# Shaping a minibinder for an Empedobacter DUF4269 protein

The target is a DUF4269 domain-containing protein from Empedobacter, and the sequence used here may be just one domain of it.

Target sequence: MMQNFLTIDYLEHGNEIQHNVFHLLRNHQILEKLDTYKPIVIGTIPIEINIENSDIDIIGETSNFENATNHLTENFSHYFEFKINQLINNNEICLTCNFRIDTFEIEIYLENKIPTEQNAYRHMLIEAKLLEKFDEPFKNKIIELKKNGYKTEPAFAKVLELKGNPYLALLEYEVD

The binder is a 64-residue miniprotein with this starting sequence: SAGYDQEKEFDVNDPEDYEKLKKILKKALKKRGEDTSDAAVEKYFSKFPIINVGFYEEDFEALQ

Computed backbone of the complex, before any changes:
């Protein structure tokens, strides 16, 4: 049964890292401060393929990057290693905001696209379906490749023997 | 990650990087239906002197 990733309630009762992330996000009111961007926690922690020092990844939506820059600075600039970057990702103007709380790096990624249509969310859903469909050896292969320096989507593409660009090929992969 | 396999940091103050960034930014602005004039590009760069570009491996070769 597919997990609902649009809220973080599932993290509270998950594995140890997921539990810690839930409380970190709640205690610092991270998602509340991001509410205007319709935030979604994505990445490897929600789907339990994180490795040591995995980031907390959050995506969101904005149409005004200058206002978002000011707002993120106002709310998060007091955290360690706070940084805002402009990113052009595959011809899309995007904004990243990074900072550190405890042992976690938090990365907020904003673009002008509904968060459930963003590639990061779509990849996570496909990856979650694949992890549910296949077995523990499949999951272990993914984790081992990531420990050896593979990014997540290339790791899935490698194990599935997909041709071409991993990020595009995975989006086109028919799960069931 | 945000759906790219490569990320390169470009310095707006480096003339070679600037010309590459200008091409990249104009494509992004055009896709959004926004002003692609040199003035619009210059205004954008004045706010962000270091810009990261995320792309697929094959697109990186085209940027060289």
């Amino acid at each position: 049964m597919m997990q609902n990733f649009l809220t973080i309630d599932y993290l509270e009762h998950g594995n140890e890292i997921q539990h810690n992330v839930f409380h970190l996000l709640r205690n610092h009111q991270i998602l509340e401060k991001l509410d205007t961007y319709k935030p979604i926690v994505i990445g490897t922690i929600p789907i339990e393929i994180n490795i040591e020092n995995s980031d907390i990844d959050i995506i969101g939506e904005t149409s005004n990057f200058e206002n978002a820059t000011n707002h993120l600075t106002e709310n998060f600039s007091h955290y360690f290693e706070f940084k805002i970057n402009q990113l052009i990702n595959n011809n899309e103007i995007c904004l990243t905001c990074n900072f550190r709380i405890d042992t976690f790096e938090i990365e907020i990624y904003l673009e002008n696209k509904i968060p459930t249509e963003q590639n990061a969310y779509r990849h996570m859903l496909i990856e979650a379906k694949l992890l549910e469909k296949f077995d523990e050896p499949f999951k272990n292969k993914i984790i081992e490749l990531k420990k050896n320096g593979y990014k997540t989507e290339p790791a899935f593409a490698k194990v599935l023997e997909l041709k071409g660009n991993p990020y595009l090929a995975l989006l086109e992969y028919e799960v069931d | 990650s945000a759906g790219y396999d490569q990320e390169k940091e470009f310095d707006v103050n480096d003339p070679e990087d600037y010309e590459k960034l200008k091409k990249i930014l104009k494509k992004a602005l055009k896709k959004r239906g926004e002003d692609t004039s040199d003035a619009a590009v210059e205004k954008y760069f004045s706010k962000f002197p270091i810009i990261n570009v995320g792309f697929y491996e094959e697109d990186f070769e085209a940027l060289q």

The target site includes a strand running from Asn85 to Asn89, the loop after it, and nearby strands and helices bearing residues such as Phe65, Tyr109 and Tyr167. The starting binder has no reliable modelled position on the target.

Every structure and binding change here is a computational prediction, not an observation. Each step alters binder residues in the incumbent, the best design so far, and is compared with it.

## Step 1: N52L

Q: What does leucine do in place of Asn52, on the binder's second strand?

A: The design ranks about the same, and the change is not kept. Leu52 lies against target Asn85 and Leu87, and its backbone hydrogen-bonds with Gln86 and Ile88. Such bonds need no particular side chain, which may explain the tolerance.

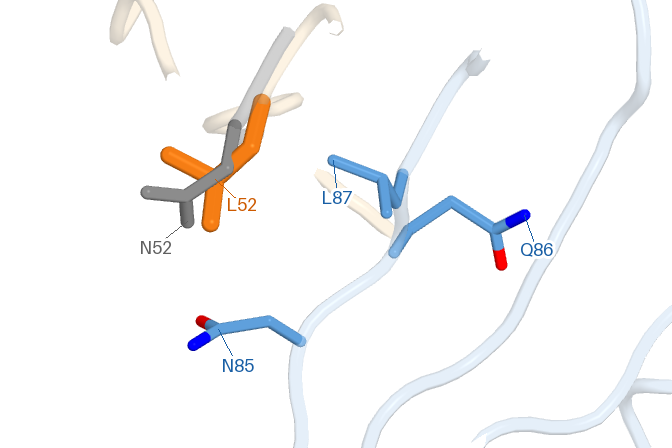
N52L beside target Asn85, Gln86 and Leu87, with the old side chain gray, the new one orange and target residues blue. The close-ups each come from a single predicted structure, whose polar contacts are dashed; the text goes by what most predictions agree on, which may be fewer bonds.

## Step 2: Y56A

Q: What if the binder's loop residue Tyr56 shrinks to alanine?

A: This is expected to hurt, so tyrosine stays. Alanine lacks both the ring and the hydroxyl, but neither design is placed well enough to show which matters.

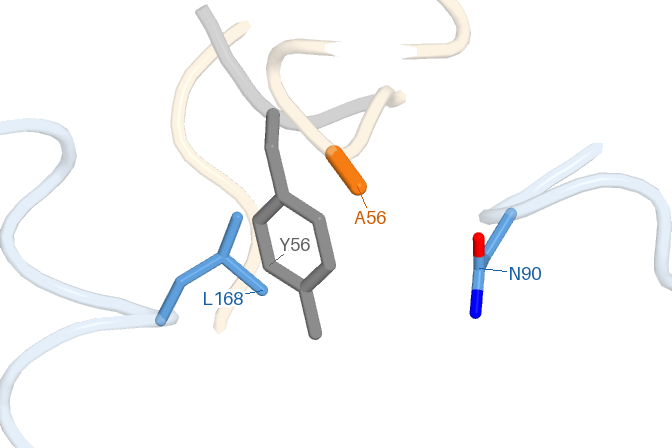
Y56A near target Asn90 and Leu168, with the earlier binder superposed on the new pose.

## Step 3: S1N

Q: How does asparagine compare with serine at the binder's N-terminus?

A: Computed binding hardly moves, and Ser1 remains. One small polar residue replaces another, and the binder's position is still uncertain.

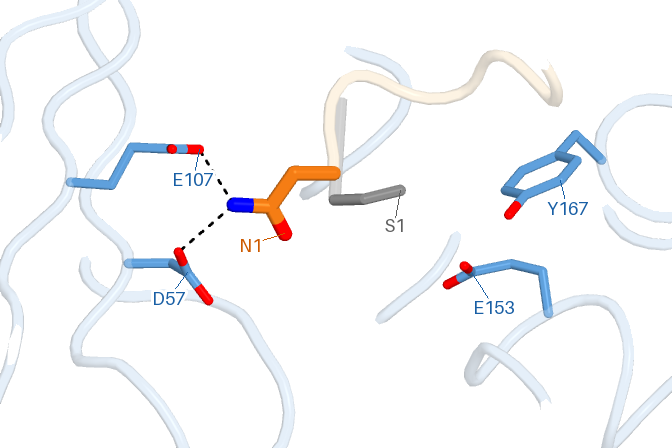
S1N with target Asp57, Glu107, Glu153 and Tyr167.

## Step 4: F48K

Q: What follows when Phe48, in the loop before the binder's second strand, becomes lysine?

A: The variant ranks worse and is dropped. A flexible, charged chain may be a poor substitute for a nonpolar ring, though no dependable contacts confirm this.

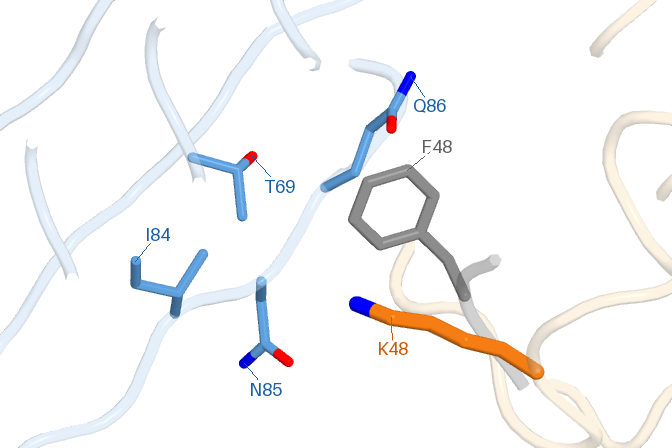
F48K with target Thr69, Ile84, Asn85 and Gln86.

## Step 5: F48I

Q: And with isoleucine at the same position?

A: Computed binding goes down, so Phe48 stays. The pose remains unresolved, but since isoleucine is also hydrophobic, the ring's size or flat shape probably matters.

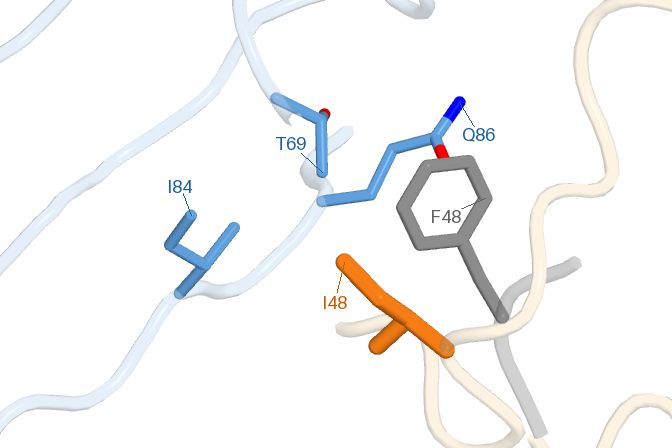
F48I with target Thr69, Ile84 and Gln86.

## Step 6: D5K

Q: What does reversing the charge of Asp5, on the binder's first strand, do?

A: It is expected to hurt and is discarded. A short acidic side chain may suit this spot better than a long basic one, but there is no reliable interface to inspect.

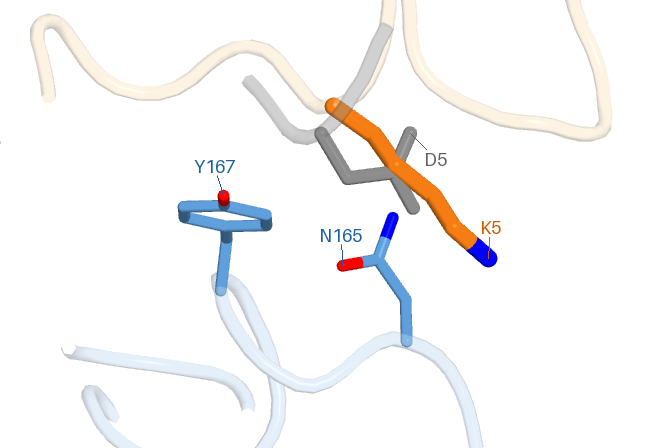
D5K near target Asn165 and Tyr167.

## Step 7: A2V, Y4K and K47R

Q: How does the binder fare with valine and lysine in its N-terminal loop, plus arginine in its second helix?

A: It ranks about level with the incumbent, which stands. The pose stays uncertain, and the changes could be individually neutral or cancel out.

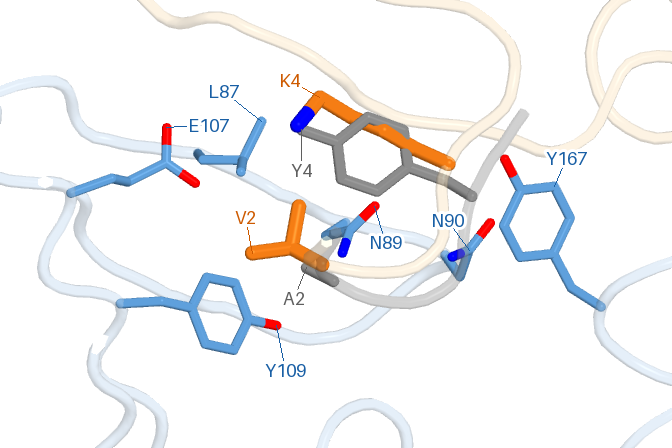
A2V and Y4K with target Leu87, Asn89, Glu107, Tyr109 and Tyr167.

## Step 8: R32F

Q: What if Arg32, in the binder's first helix, becomes phenylalanine?

A: Little difference is predicted, and arginine is retained. The positive charge seems dispensable at this stage, with neither version settling on the target.

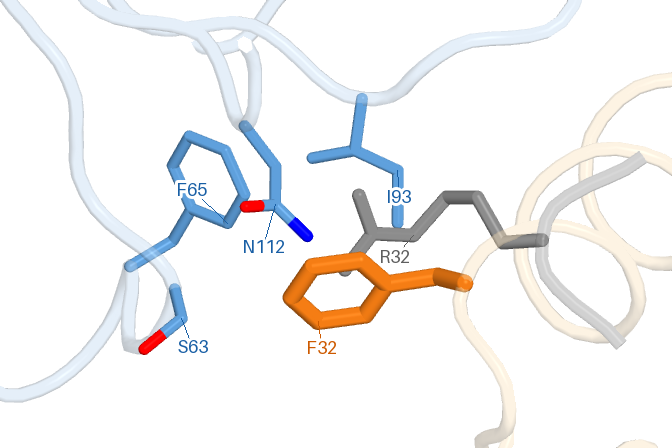
R32F with target Ser63, Phe65, Ile93 and Asn112.

## Step 9: L25A

Q: What comes of trimming Leu25, in the same helix, to alanine?

A: The design ranks worse, so leucine stays. The lost hydrophobic bulk could matter to the binder's core or its interface, and the uncertain pose cannot distinguish these.

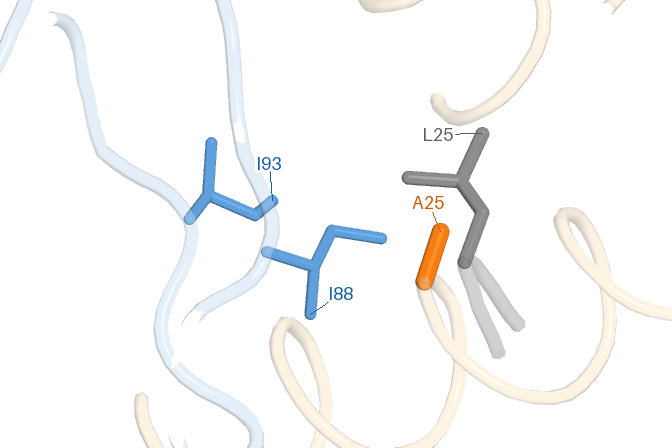
L25A near target Ile88 and Ile93.

## Step 10: Y4V

Q: How does valine compare with the binder's loop residue Tyr4?

A: Computed binding is essentially unchanged, and the incumbent holds. While the binder lacks a settled position, this ring shows no clear advantage.

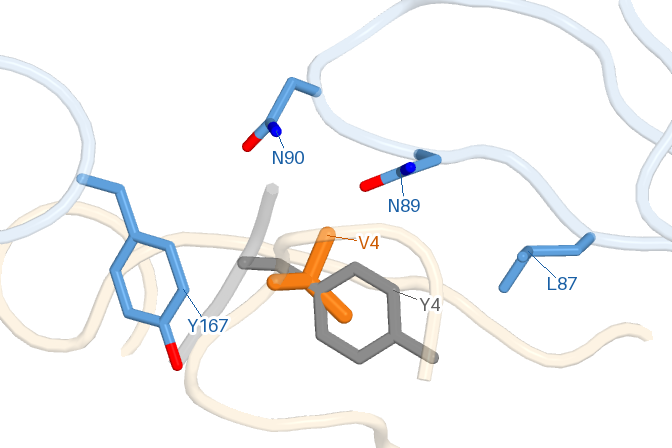
Y4V with target Leu87, Asn89, Asn90 and Tyr167.

## Step 11: L29V and F48S

Q: What happens with smaller side chains at binder helix position 29 and loop position 48?

A: The pair is expected to hurt and is set aside. Losing Phe48 fits steps 4 and 5, but Val29 may share the blame, and no trustworthy contacts separate them.

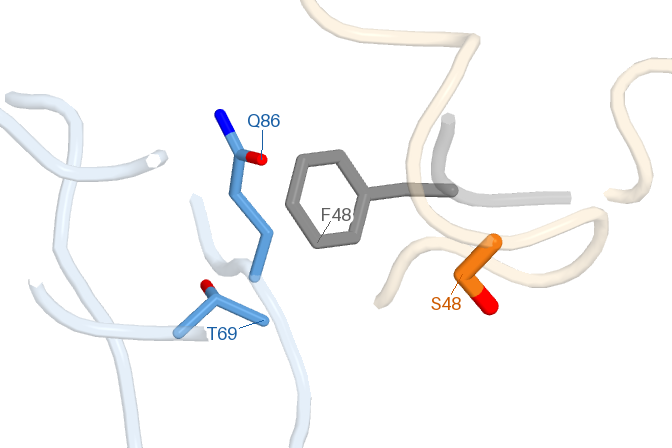
F48S near target Thr69 and Gln86.

## Step 12: F55L

Q: What does leucine do in place of Phe55, on the binder's second strand?

A: Computed binding goes up, and this becomes the incumbent. The binder now has a definable position, yet Leu55 only grazes target Asn90, too little to explain the gain. The smaller side chain may help the strand settle.

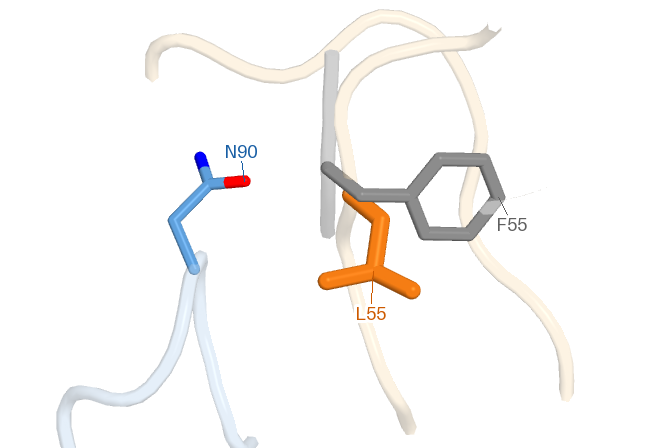
F55L beside target Asn90.

## Step 13: G54A

Q: What if the neighboring binder residue, Gly54, gains a methyl group?

A: The design ranks far better, and Ala54 is carried forward. Gly54 made backbone hydrogen bonds with target Ile88 and Asn90. Alanine keeps the Ile88 pairing, gives up Asn90 and rests against Asn89. Added packing and a stiffer strand are both plausible reasons for the gain.

The surroundings shift too. Binder Tyr56 now hydrogen-bonds to Asn89 and Glu58 meets Asn165, while binder Ala2 and Tyr4 leave Asn89 and Ala28 leaves Ile93.

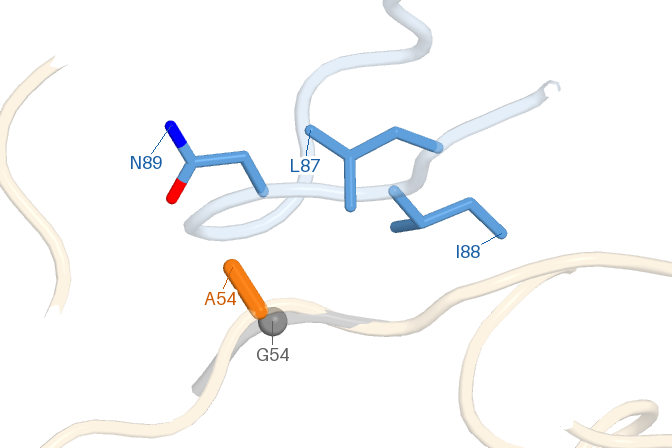
G54A with target Leu87, Ile88 and Asn89.

## Step 14: Y4N, K27M and V53F

Q: How do changes to the binder's N-terminal loop, first helix and second strand work together?

A: Computed binding falls sharply, and all are rejected. In the incumbent, Tyr4 lies on target Leu87, Lys27 brushes Asn91, and Val53 grazes Leu87 and Ile88. The variant has no reliable pose. Lost packing at position 4 or crowding at 53 could be responsible, but neither is isolated.

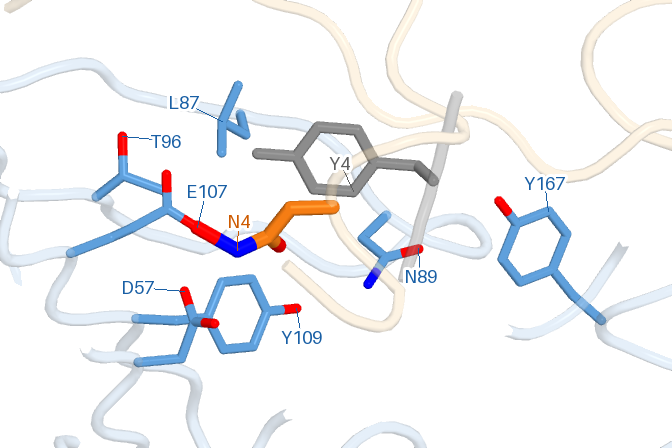
Y4N with target residues including Leu87, Asn89, Tyr109 and Tyr167.

## Step 15: A2P

Q: What does proline do at the binder's loop position 2?

A: The ranking barely shifts, so the change is not adopted. Contact with target Tyr109 persists, but the backbone hydrogen bond to Glu107 disappears, as expected for a residue without an amide hydrogen. Binder Leu25 gains contact with Ile93, so gains and losses may balance.

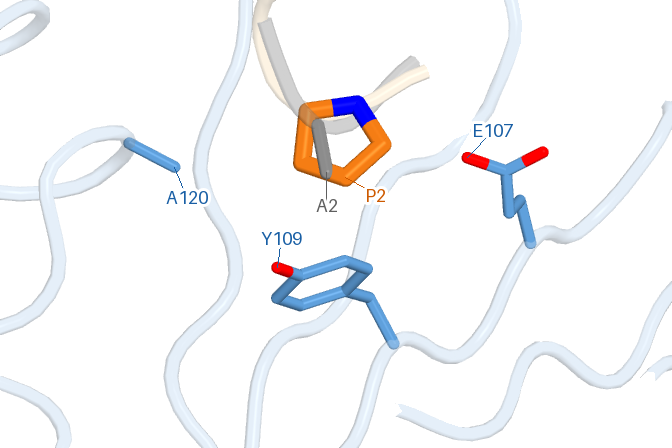
A2P with target Glu107, Tyr109 and Ala120.

## Step 16: S1G, A2P and S46K

Q: What if that proline comes with an N-terminal glycine and a lysine in the binder's second helix?

A: The combination is expected to help, and all three changes enter the incumbent. Gly1 keeps serine's backbone hydrogen bond to target Asp57 and takes over the Glu107 bond from position 2. Pro2 sits against Ala120 as well as Tyr109, and binder Tyr56 gains packing and a hydrogen bond with Asn90. Position 46 has no lasting target contact either way.

Proline alone was neutral, so a flexible glycine may let it pack without sacrificing Glu107, though Lys46 could also contribute.

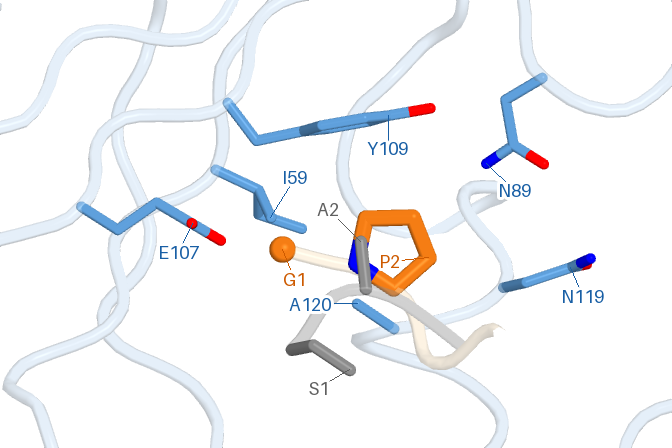
S1G and A2P near target Glu107, Tyr109, Asn119 and Ala120, with the earlier binder superposed on the new pose.

## Step 17: Q6G and V12A

Q: What follows from shrinking the binder's strand residue Gln6 and loop residue Val12?

A: The design ranks better, and both changes are kept. Neither position touches the target consistently before or after, so contacts do not explain this result.

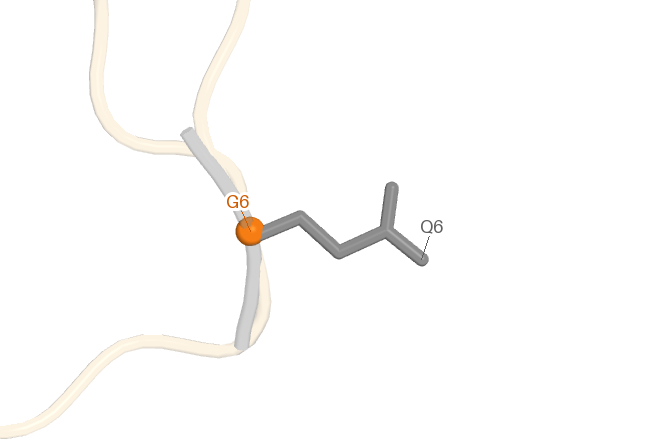
Q6G, with no target residue close enough to draw.

## Step 18: K31Q, F48S and I51M

Q: How does the binder fare with changes in its first helix, its second strand and the loop before that strand?

A: It ranks far worse, and the incumbent stays. Lys31 formed a salt bridge with target Glu92. Neutral glutamine offers a hydrogen bond instead, and its bond to the target backbone moves from Asn90 to Asn91. Phe48 covered Phe65, Glu66 and Gln86, whereas serine scarcely reaches Gln86. Met51 preserves isoleucine's packing on Gln86 and Ile88.

Binder Lys27 gains packing on Asn91, but Tyr44 loses its hydrogen bond to Gln86. The missing ring and salt bridge are likely causes, although their shares are unknown.

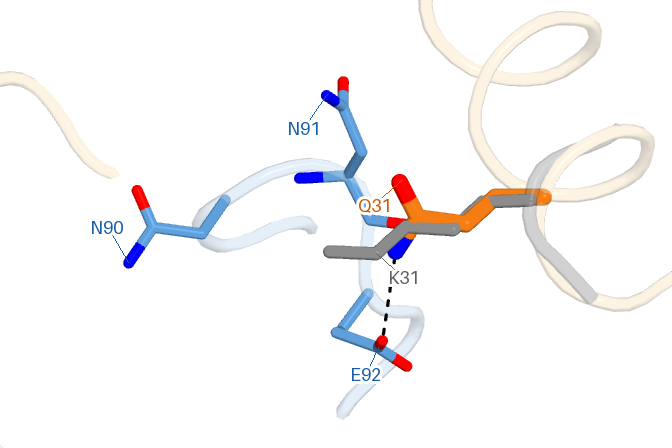
K31Q with target Asn90, Asn91 and Glu92.

## Step 19: D5S, F48L and E58L

Q: What about serine in the binder's first strand, leucine at loop position 48 and leucine in its third helix?

A: Computed binding drops steeply, and none is kept. Ser5 still touches target Tyr167, but a backbone hydrogen bond replaces aspartate's side-chain one. Leu48 lies on Ile84 and Gln86, bonding to the latter through its backbone, and abandons Phe65 and Glu66. Nonpolar Leu58 cannot maintain glutamate's hydrogen bond to Asn165.

Binder Gly1 also loses Glu107, Pro2 loses Ala120, and Tyr44's bond to Gln86 switches to a backbone one. New packing by binder Leu25 on Ile93 and Val53 on Ile88 apparently cannot compensate. No single change can be assigned the loss.

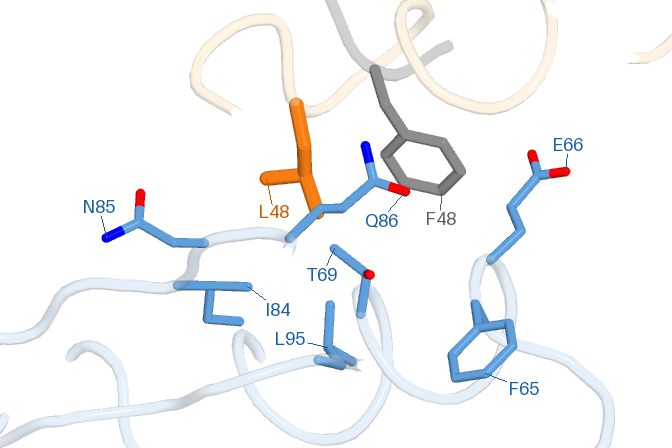
F48L with target residues including Phe65, Glu66, Ile84 and Gln86.

## The resulting design

The best design comes from step 17 and carries S1G, A2P, Q6G, V12A, S46K, G54A and F55L. It ranks far better than the start, and its interface is predicted with confidence.

Final sequence: GPGYDGEKEFDANDPEDYEKLKKILKKALKKRGEDTSDAAVEKYFKKFPIINVALYEEDFEALQ

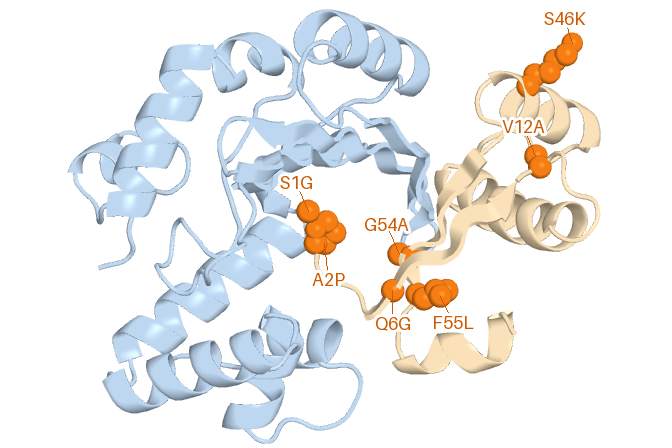
The whole final complex, with the target pale blue, the binder pale orange and side chains that differ from the start as orange spheres.

## What this target wants

The predictions favor a binder strand whose backbone, at positions 52 and 54, pairs with target Gln86 and Ile88. Alanine is preferred to glycine at 54, and leucine to phenylalanine at 55. Binder Ile24, Leu25, Ala28 and Ile51 give target Ile88 a nonpolar cover.

They also favor phenylalanine at binder position 48, against target Phe65, Glu66 and Gln86, since every variant replacing it ranks worse. Binder Tyr56 supplies a ring and hydrogen bonds around target Asn89 and Asn90, while Asp5 bonds to Tyr167.

Other modelled contacts are supported less directly. Binder Lys31 and Lys47 form salt bridges with target Glu92 and Glu66, and binder Tyr44 and Glu58 hydrogen-bond to Gln86 and Asn165. At the binder's N-terminus, Gly1 reaches target Asp57 and Glu107 while Pro2 rests on Tyr109 and Ala120.

The predictions argue against replacing binder Phe48, even with isoleucine, against cutting Leu25 or Tyr56 to alanine, and against giving position 5 a lysine.